The target was a globin-sensor domain-containing protein from Xanthobacteraceae, possibly a single domain of the full protein.

Target sequence: MATPPDAETVSAPAAPLDFERLVAAVLPLDHYHRELEPLLPDLVRIVQLNDQLNGAFRRIADRAGFAEGGEVERKHLGDDAEAVHTFFEYVYFASPAFLSTVGEWPLGGVRG

Starting design: MLEFLISFLKSMKEVAEEKGKDLKKVYKMLESYLKEKKKNSPDEDEKEEIDINLKILRVIFFSP

The two are predicted to dock like this:
């Protein structure tokens, strides 16, 4: 029998962070949230792909106790507030181009 | 913040490419936003920062 890694299992959170739920919880804190809601999958993909955003959202989740059911509030943005706002802002001002993806209902898939 | 912006714009471009989005349109939207922000800025240091951001935007979106 191999030496069990019980200490690692017990001392480390096992579940991956649900970035879809986390990004959706952070987004309403930014005033661009309404225009960005249709782009949530794109926002999540960028956060998962980008190490700095990944780290920022993980820190926000930790401050909020998000894995334990805590709610994300503006105070939990902390030192990551500028990066998160920049991220949402840039995606917001590019959003007409992001919404023009072929096959995207209702904005792109039915228009001629 | 420059390191973040470079990293973020690369990621944004990559996602746009994955989803088949019009990269020229994405670039033009961001360029337009930054130019308007520069025009409206009363702060010369901010204007210089925006000029740097415009250069970064161009490099990232027109690089392979």
């Amino acid at each position: 029998m191999a030496t069990p890694p019980d200490a690692e299992t017990v001392s480390a959170p096992a579940a991956p962070l649900d970035f879809e739920r986390l990004v959706a919880a952070v987004l309403p804190l930014d005033h661009y949230h309404r225009e960005l809601e249709p782009l949530l999958p794109d926002l999540v993909r960028i956060v998962q792909l980008n190490d700095q955003l990944n780290g920022a959202f993980r820190r926000i989740a930790d401050r909020a106790g998000f894995a334990e059911g805590g709610e994300v509030e503006r105070k939990h943005l902390g030192d990551d507030a500028e990066a998160v706002h920049t991220f949402f802002e840039y995606v917001y001002f590019a959003s007409p181009a992001f919404l023009s993806t072929v096959g995207e209902w209702p904005l792109g898939g039915v228009r001629g | 913040m420059l390191e973040f912006l470079i990293s973020f714009l690369k990621s944004m471009k990559e996602v746009a490419e994955e989803k088949g989005k019009d990269l020229k349109k994405v670039y033009k939207m961001l360029e337009s936003y930054l130019k308007e922000k520069k025009k409206n800025s009363p702060d010369e240091d901010e204007k210089e920062e925006i000029d740097i951001n415009l250069k970064i935007l161009r490099v990232i979106f027109f690089s392979p």

The starting design, a 64-residue minibinder, lay against a largely helical site. Along binder helix 1, F4, F8, M12 and V15 covered a mostly nonpolar surface that included target I46, L53, F87 and Y90. Binder S7 and S11 hydrogen-bonded to target N50, while binder E18 and K19 formed salt bridges with target R45 and D42. The following loop and helix 2 met the stretch from target E89 to T101.

All structures and binding effects described here came from computation, not experiment. Each trial introduced mutations into the binder and was compared with the reference, the best design up to that point.

## Trial 1: L5T and Y33I

L5, in helix 1, rested on target Y90. Y33, in helix 2, hydrogen-bonded to target E89 and lay against F93. With L5T and Y33I, predicted affinity was severely compromised, and the starting design remained the reference. T5 had no stable target contact, and I33 kept only F93. Shorter, β-branched side chains probably left this surface poorly covered, although the two effects could not be separated.

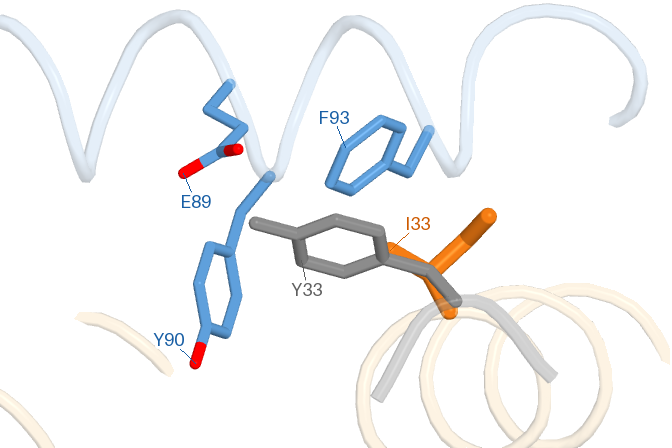
Y33I is shown with target E89, Y90 and F93, with the old side chain gray, the new one orange and target residues blue. Throughout, dashed lines are the polar contacts of just the one model drawn; a bond that most other predictions lack is treated as absent in the text.

## Trial 2: S11D and L30Q

S11, in helix 1, hydrogen-bonded to target N50, and L30, in helix 2, contacted target Y90 and A94. Modelled binding went down sharply with S11D and L30Q, and neither was kept. D11 retained the hydrogen bond and reached L49. Q30 still touched A94 but traded nonpolar contact with Y90 for a hydrogen bond to its backbone. Shielding a carboxylate or an amide from water may have cost more than these bonds repaid.

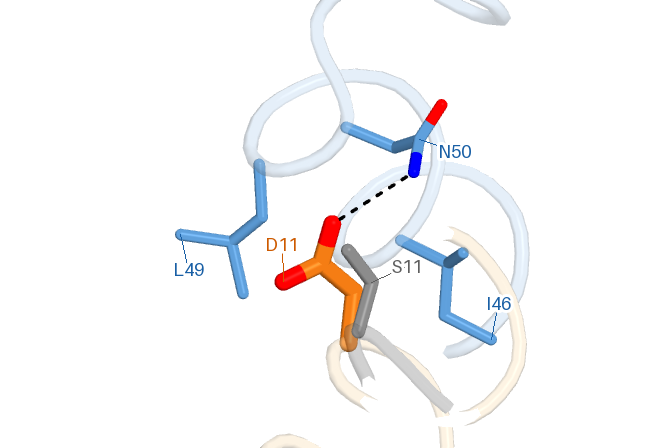
S11D is shown with target I46, L49 and N50.

## Trial 3: K21Y and K24R

K21, in the loop after helix 1, lay against target F98 and hydrogen-bonded to its backbone and to T101. K24, in helix 2, had no lasting target contact. Together, K21Y and K24R were predicted to be affinity-enhancing, and both entered the reference. Y21 gave up the lysine's hydrogen bonds but contacted F98 and D42, hydrogen-bonding to the latter. Binder K25 also gained a hydrogen bond to target S100. Tyrosine plausibly suited a spot flanked by an aromatic ring and an acid. R24 stayed clear of the target, but an indirect contribution could not be excluded.

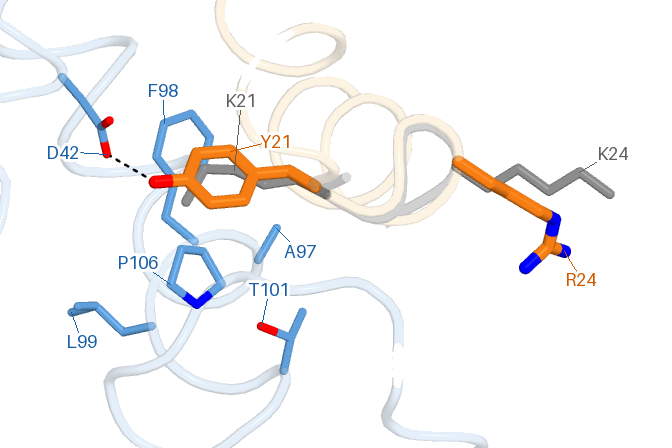
K21Y and K24R are shown with nearby target residues, including D42, F98 and T101.

## Trial 4: Y21F and K25F

Y21 spanned target D42 and F98, while K25, in helix 2, touched target A97 and hydrogen-bonded to S100. The variant carrying Y21F and K25F was computed to bind worse and was set aside. F21 contacted F98 and T101, and F25 contacted P96 and A97. Phenylalanine could replace neither hydrogen bond, and the new nonpolar contacts apparently did not compensate.

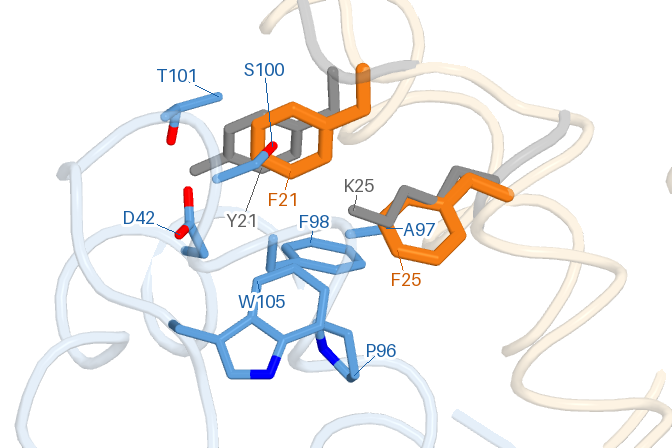
Y21F and K25F are shown with target residues including D42, P96, A97, F98 and S100.

## Trial 5: L9V and S11N

In helix 1, L9 leaned on target Y90 and S11 bonded to target N50. Expected affinity was heavily compromised by L9V with S11N, so the reference stood. V9 still met Y90, and N11 kept the N50 bond and added L49. However, binder F4 lost target T86, and binder F8 lost target I46. A larger polar group at position 11, or valine's weaker preference for helices, may have unsettled helix 1.

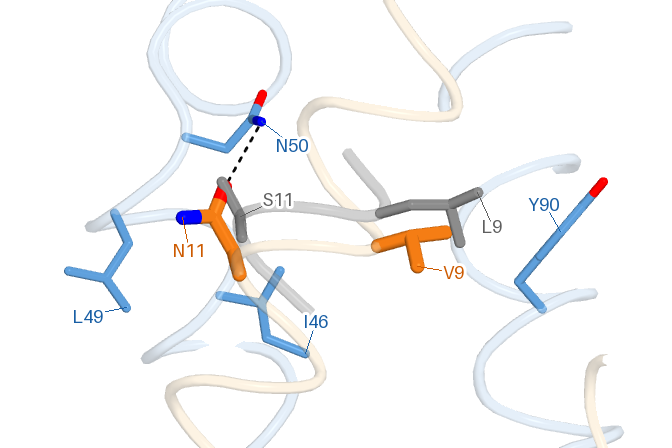
S11N and L9V are shown with target I46, L49, N50 and Y90.

## Trial 6: S7Q and M29S

S7, in helix 1, hydrogen-bonded to target N50 through both backbone and side chain. M29, in helix 2, touched target P96. With S7Q and M29S, predicted binding dropped steeply, and the pair was discarded. Q7 kept only the backbone bond, S29 met A94 instead of P96, and binder K25 lost its bond to target S100. Glutamine was perhaps too long to reproduce serine's close hydrogen bond, and serine too short to stand in for methionine.

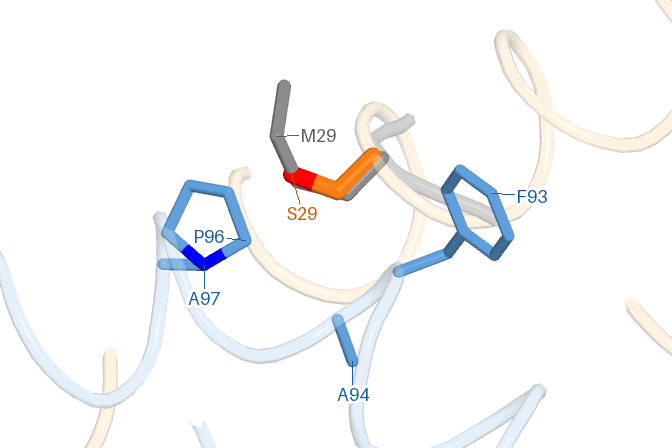
M29S is shown with target F93, A94, P96 and A97.

## Trial 7: F4L and L30I

F4, early in helix 1, sat among target Q52, L53, A83 and T86, while L30 contacted target Y90 and A94. The computed effect of F4L with L30I was strongly affinity-reducing, and the reference was retained. I30 preserved the leucine's contacts, but L4 reached only A83, and binder F8 lost target I46 and Y90. This suggested that the broad ring at position 4 helped seat the helix, although the altered branching at position 30 may also have mattered.

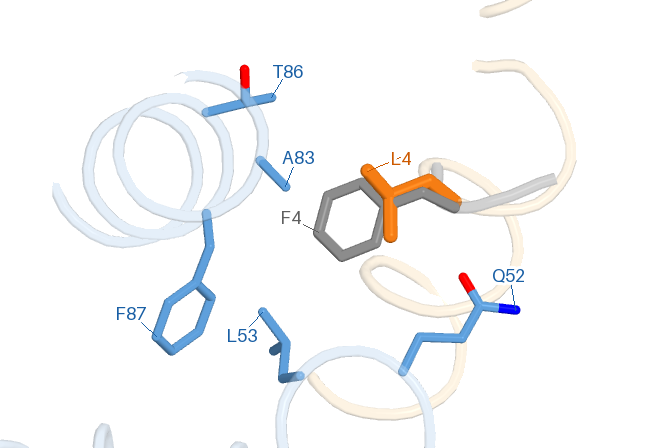
F4L is shown with target Q52, L53, A83, T86 and F87.

## Trial 8: F4L and L34M

F4L was next paired with L34M, which replaced a helix 2 leucine resting on target Y90. In the model, this variant bound far worse, and it was not adopted. M34 kept Y90, whereas L4 held Q52 and A83 but lost L53 and T86. Binder F8 again parted from target I46 and Y90. The same disturbance with a different partner mutation pointed toward F4L, without isolating its effect on binding.

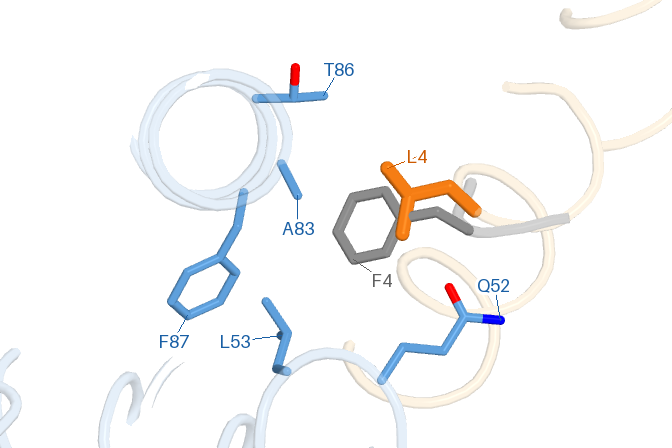
F4L is shown with target Q52, L53, A83, T86 and F87.

## Trial 9: L5H and Y33F

In the reference, L5 touched target Y90, and Y33 lay along target E89, Y90 and F93, hydrogen-bonding to E89. L5H with Y33F greatly compromised predicted affinity, and neither was carried forward. H5 still met Y90, and F33 kept the ring contacts but not the hydrogen bond. As in trial 1, position 5 became more polar and position 33 lost its hydroxyl, so either change could have been responsible.

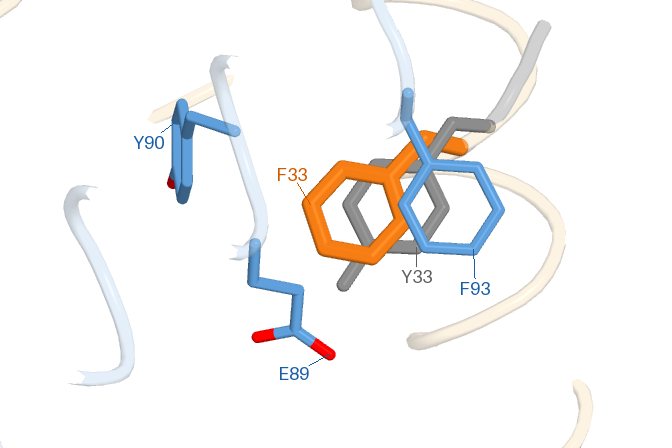
Y33F is shown with target E89, Y90 and F93.

## Trial 10: K25E and L34M

K25 contacted target A97 and S100, and L34 contacted target Y90. Computed binding went down markedly with K25E and L34M, leaving the reference unchanged. E25 stayed on A97 but lost the S100 hydrogen bond, and M34 stayed on Y90. Reversing the charge may have been unfavorable near this acid-bearing site. Alternatively, flexible methionine may have fitted less firmly than leucine, which would also agree with trial 8.

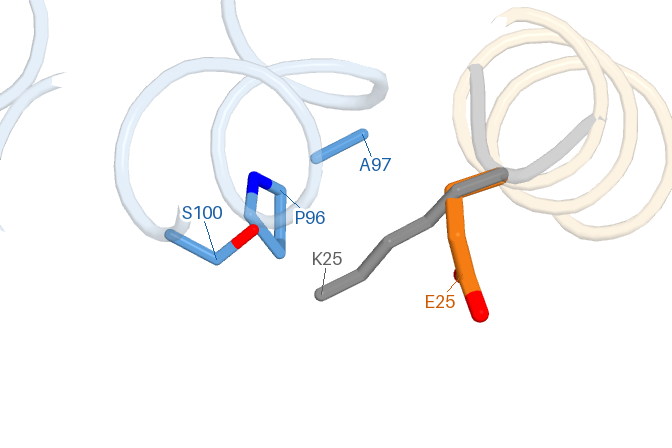
K25E is shown with target P96, A97 and S100.

## Trial 11: F8W and L30K

F8, in helix 1, nestled against target I46, F87 and Y90, and L30 adjoined target Y90 and A94. F8W with L30K was predicted to be severely affinity-reducing and was dropped. The binder could not be placed reliably on the target, so no new contacts could be assigned. Tryptophan may have been too bulky, or lysine's charge too costly in nonpolar surroundings.

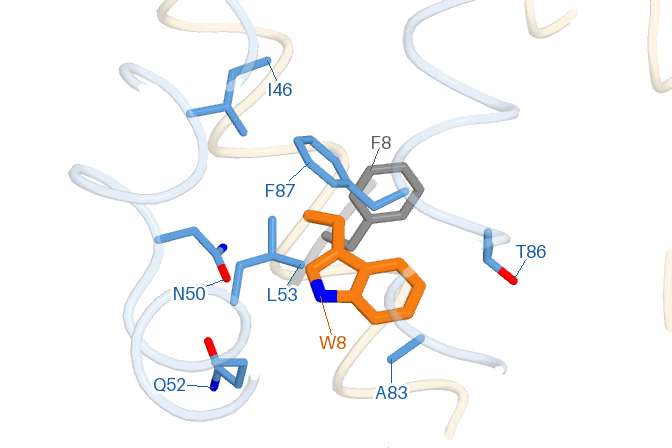
F8W is shown with target residues including I46, L53 and F87.

## Trial 12: E18Q and V26I

E18, in helix 1, formed a salt bridge with target R45, and V26, in helix 2, touched target A97 and F98. The variant with E18Q and V26I was expected to bind about as well as the reference and did not replace it. Q18 only grazed R45, I26 kept the valine's contacts, and binder F8 and L30 picked up target V91 and F93, respectively. Either the salt bridge contributed little, or the added nonpolar contact offset its loss.

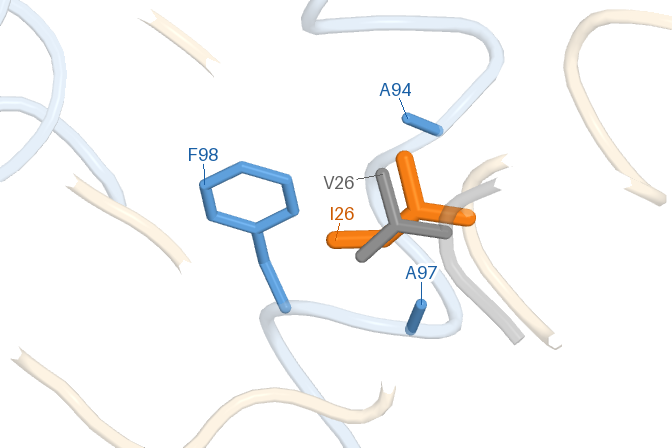
V26I is shown with target A94, A97 and F98.

## Trial 13: S11T and F62L

S11 contacted and hydrogen-bonded to target N50, whereas F62, in helix 3, had no persistent target contact. Predicted affinity improved with S11T and F62L, and both joined the reference. T11 kept the N50 bond and gained I46 and L49, while L62 remained off the interface. Threonine keeps serine's hydroxyl and adds a methyl group, which probably suited these nonpolar neighbors better than the polar ends of aspartate or asparagine. A contribution from F62L through the binder's fold remained possible.

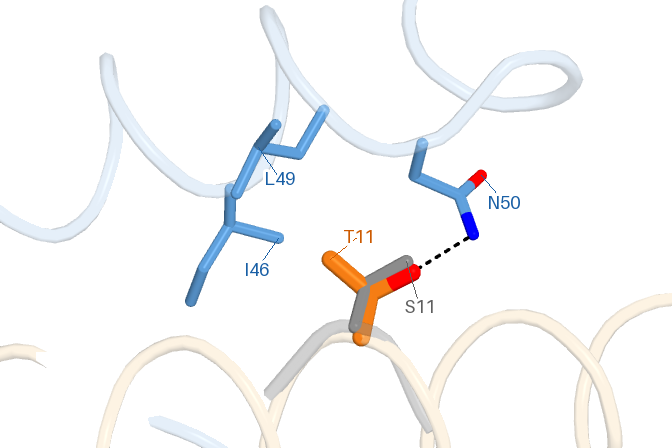
S11T is shown with target I46, L49 and N50.

## Trial 14: K19R and L23H

K19, in helix 1, formed a salt bridge with target D42, and L23, in helix 2, made no regular contact with the target. Modelled binding fell substantially with K19R and L23H, and both were abandoned. R19 preserved the salt bridge and lay against D42, while H23 stayed away from the target. These contacts did not explain the loss, though histidine may have disturbed the binder's internal packing.

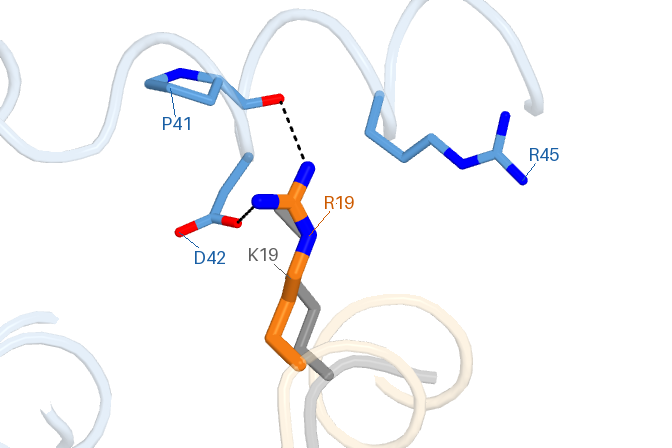
K19R is shown with target P41, D42 and R45.

## Trial 15: E17R and S32Y

Neither E17, in helix 1, nor S32, in helix 2, touched the target consistently. E17R with S32Y was computed to be roughly affinity-neutral, so the reference was kept. The new side chains also formed no stable target contacts, which probably explained why a charge reversal and an added ring made so little difference.

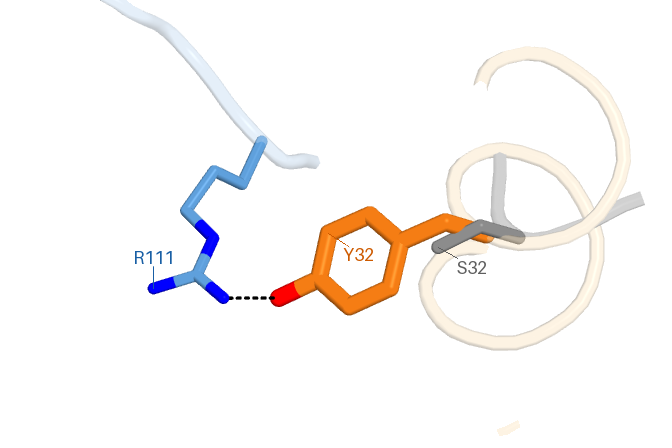
S32Y is shown with target R111.

## Trial 16: K19R and M29G

K19 paired with target D42, and M29 lay across target A94 and P96. The variant combining K19R and M29G was predicted to bind worse and was not retained. R19 again kept the salt bridge, but G29 merely brushed F93. Glycine removes the side chain and tends to weaken helices, making it a plausible cause. Since both K19R variants fared poorly, arginine may also have carried a cost.

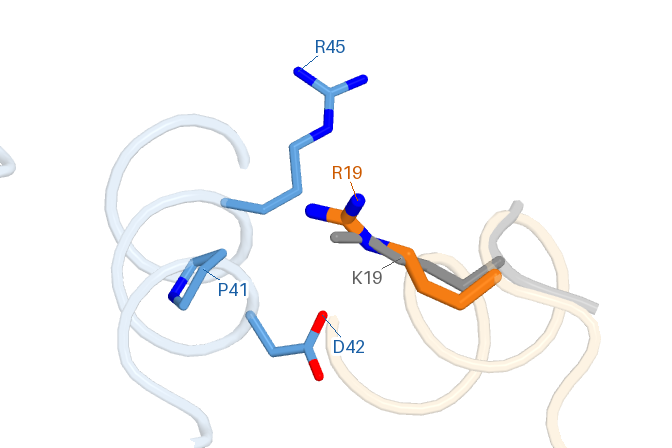
K19R is shown with target P41, D42 and R45.

## Trial 17: L5A and Y21D

L5 rested on target Y90, and Y21 contacted target F98 and hydrogen-bonded to D42. Computed affinity was severely compromised by L5A with Y21D, and the reference stood. A5 no longer held Y90, and D21 kept F98 but lost D42. Alanine was probably too short, and aspartate placed a negative charge where tyrosine had bonded to an acid.

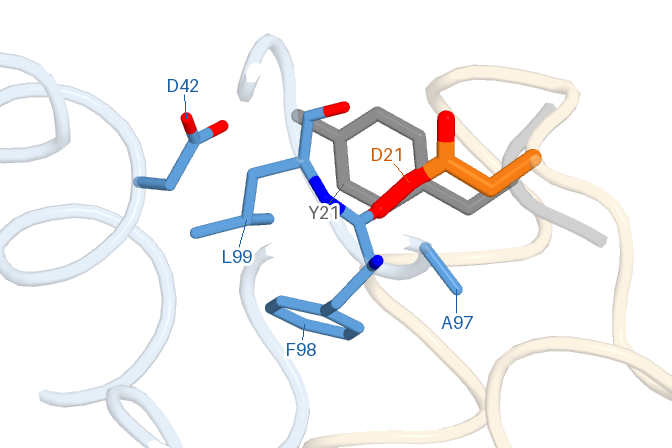
Y21D is shown with target D42, A97, F98 and L99.

## Final design and target preferences

The best design came from trial 13 and carried S11T, K21Y, K24R and F62L. It was predicted to bind far better than the starting design, with a confidently modelled interface.

Final design: MLEFLISFLKTMKEVAEEKGYDLRKVYKMLESYLKEKKKNSPDEDEKEEIDINLKILRVIFLSP

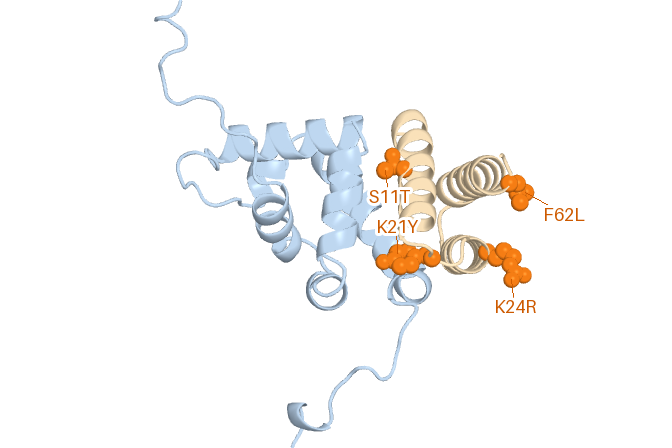
The final complex is shown with the target pale blue, the binder pale orange and side chains that differ from the start as orange spheres.

Because mutations came in pairs, preferences at single positions remained inferences. The predictions favored a closely fitted nonpolar core, with phenylalanine at binder positions 4 and 8 over the surface around target L53 and F87, and leucines at 5, 9, 30 and 34 around target Y90. Methionine at 29 covered target A94 and P96, and either valine or isoleucine at 26 appeared acceptable beside target A97 and F98.

At the polar positions, the predictions favored small hydroxyl-bearing residues, S7 and T11, facing target N50, and tyrosines at 21 and 33 that paired ring contact with hydrogen bonds to target D42 and E89. Lysine was preferred at 19, opposite target D42, and at 25, beside target A97, whereas the salt bridge from binder E18 to target R45 seemed less important. The changes to avoid, by these predictions, were shrinking, enlarging or adding polarity to the core around target Y90, removing the tyrosine hydroxyls, and placing acids at binder positions 11, 21 or 25.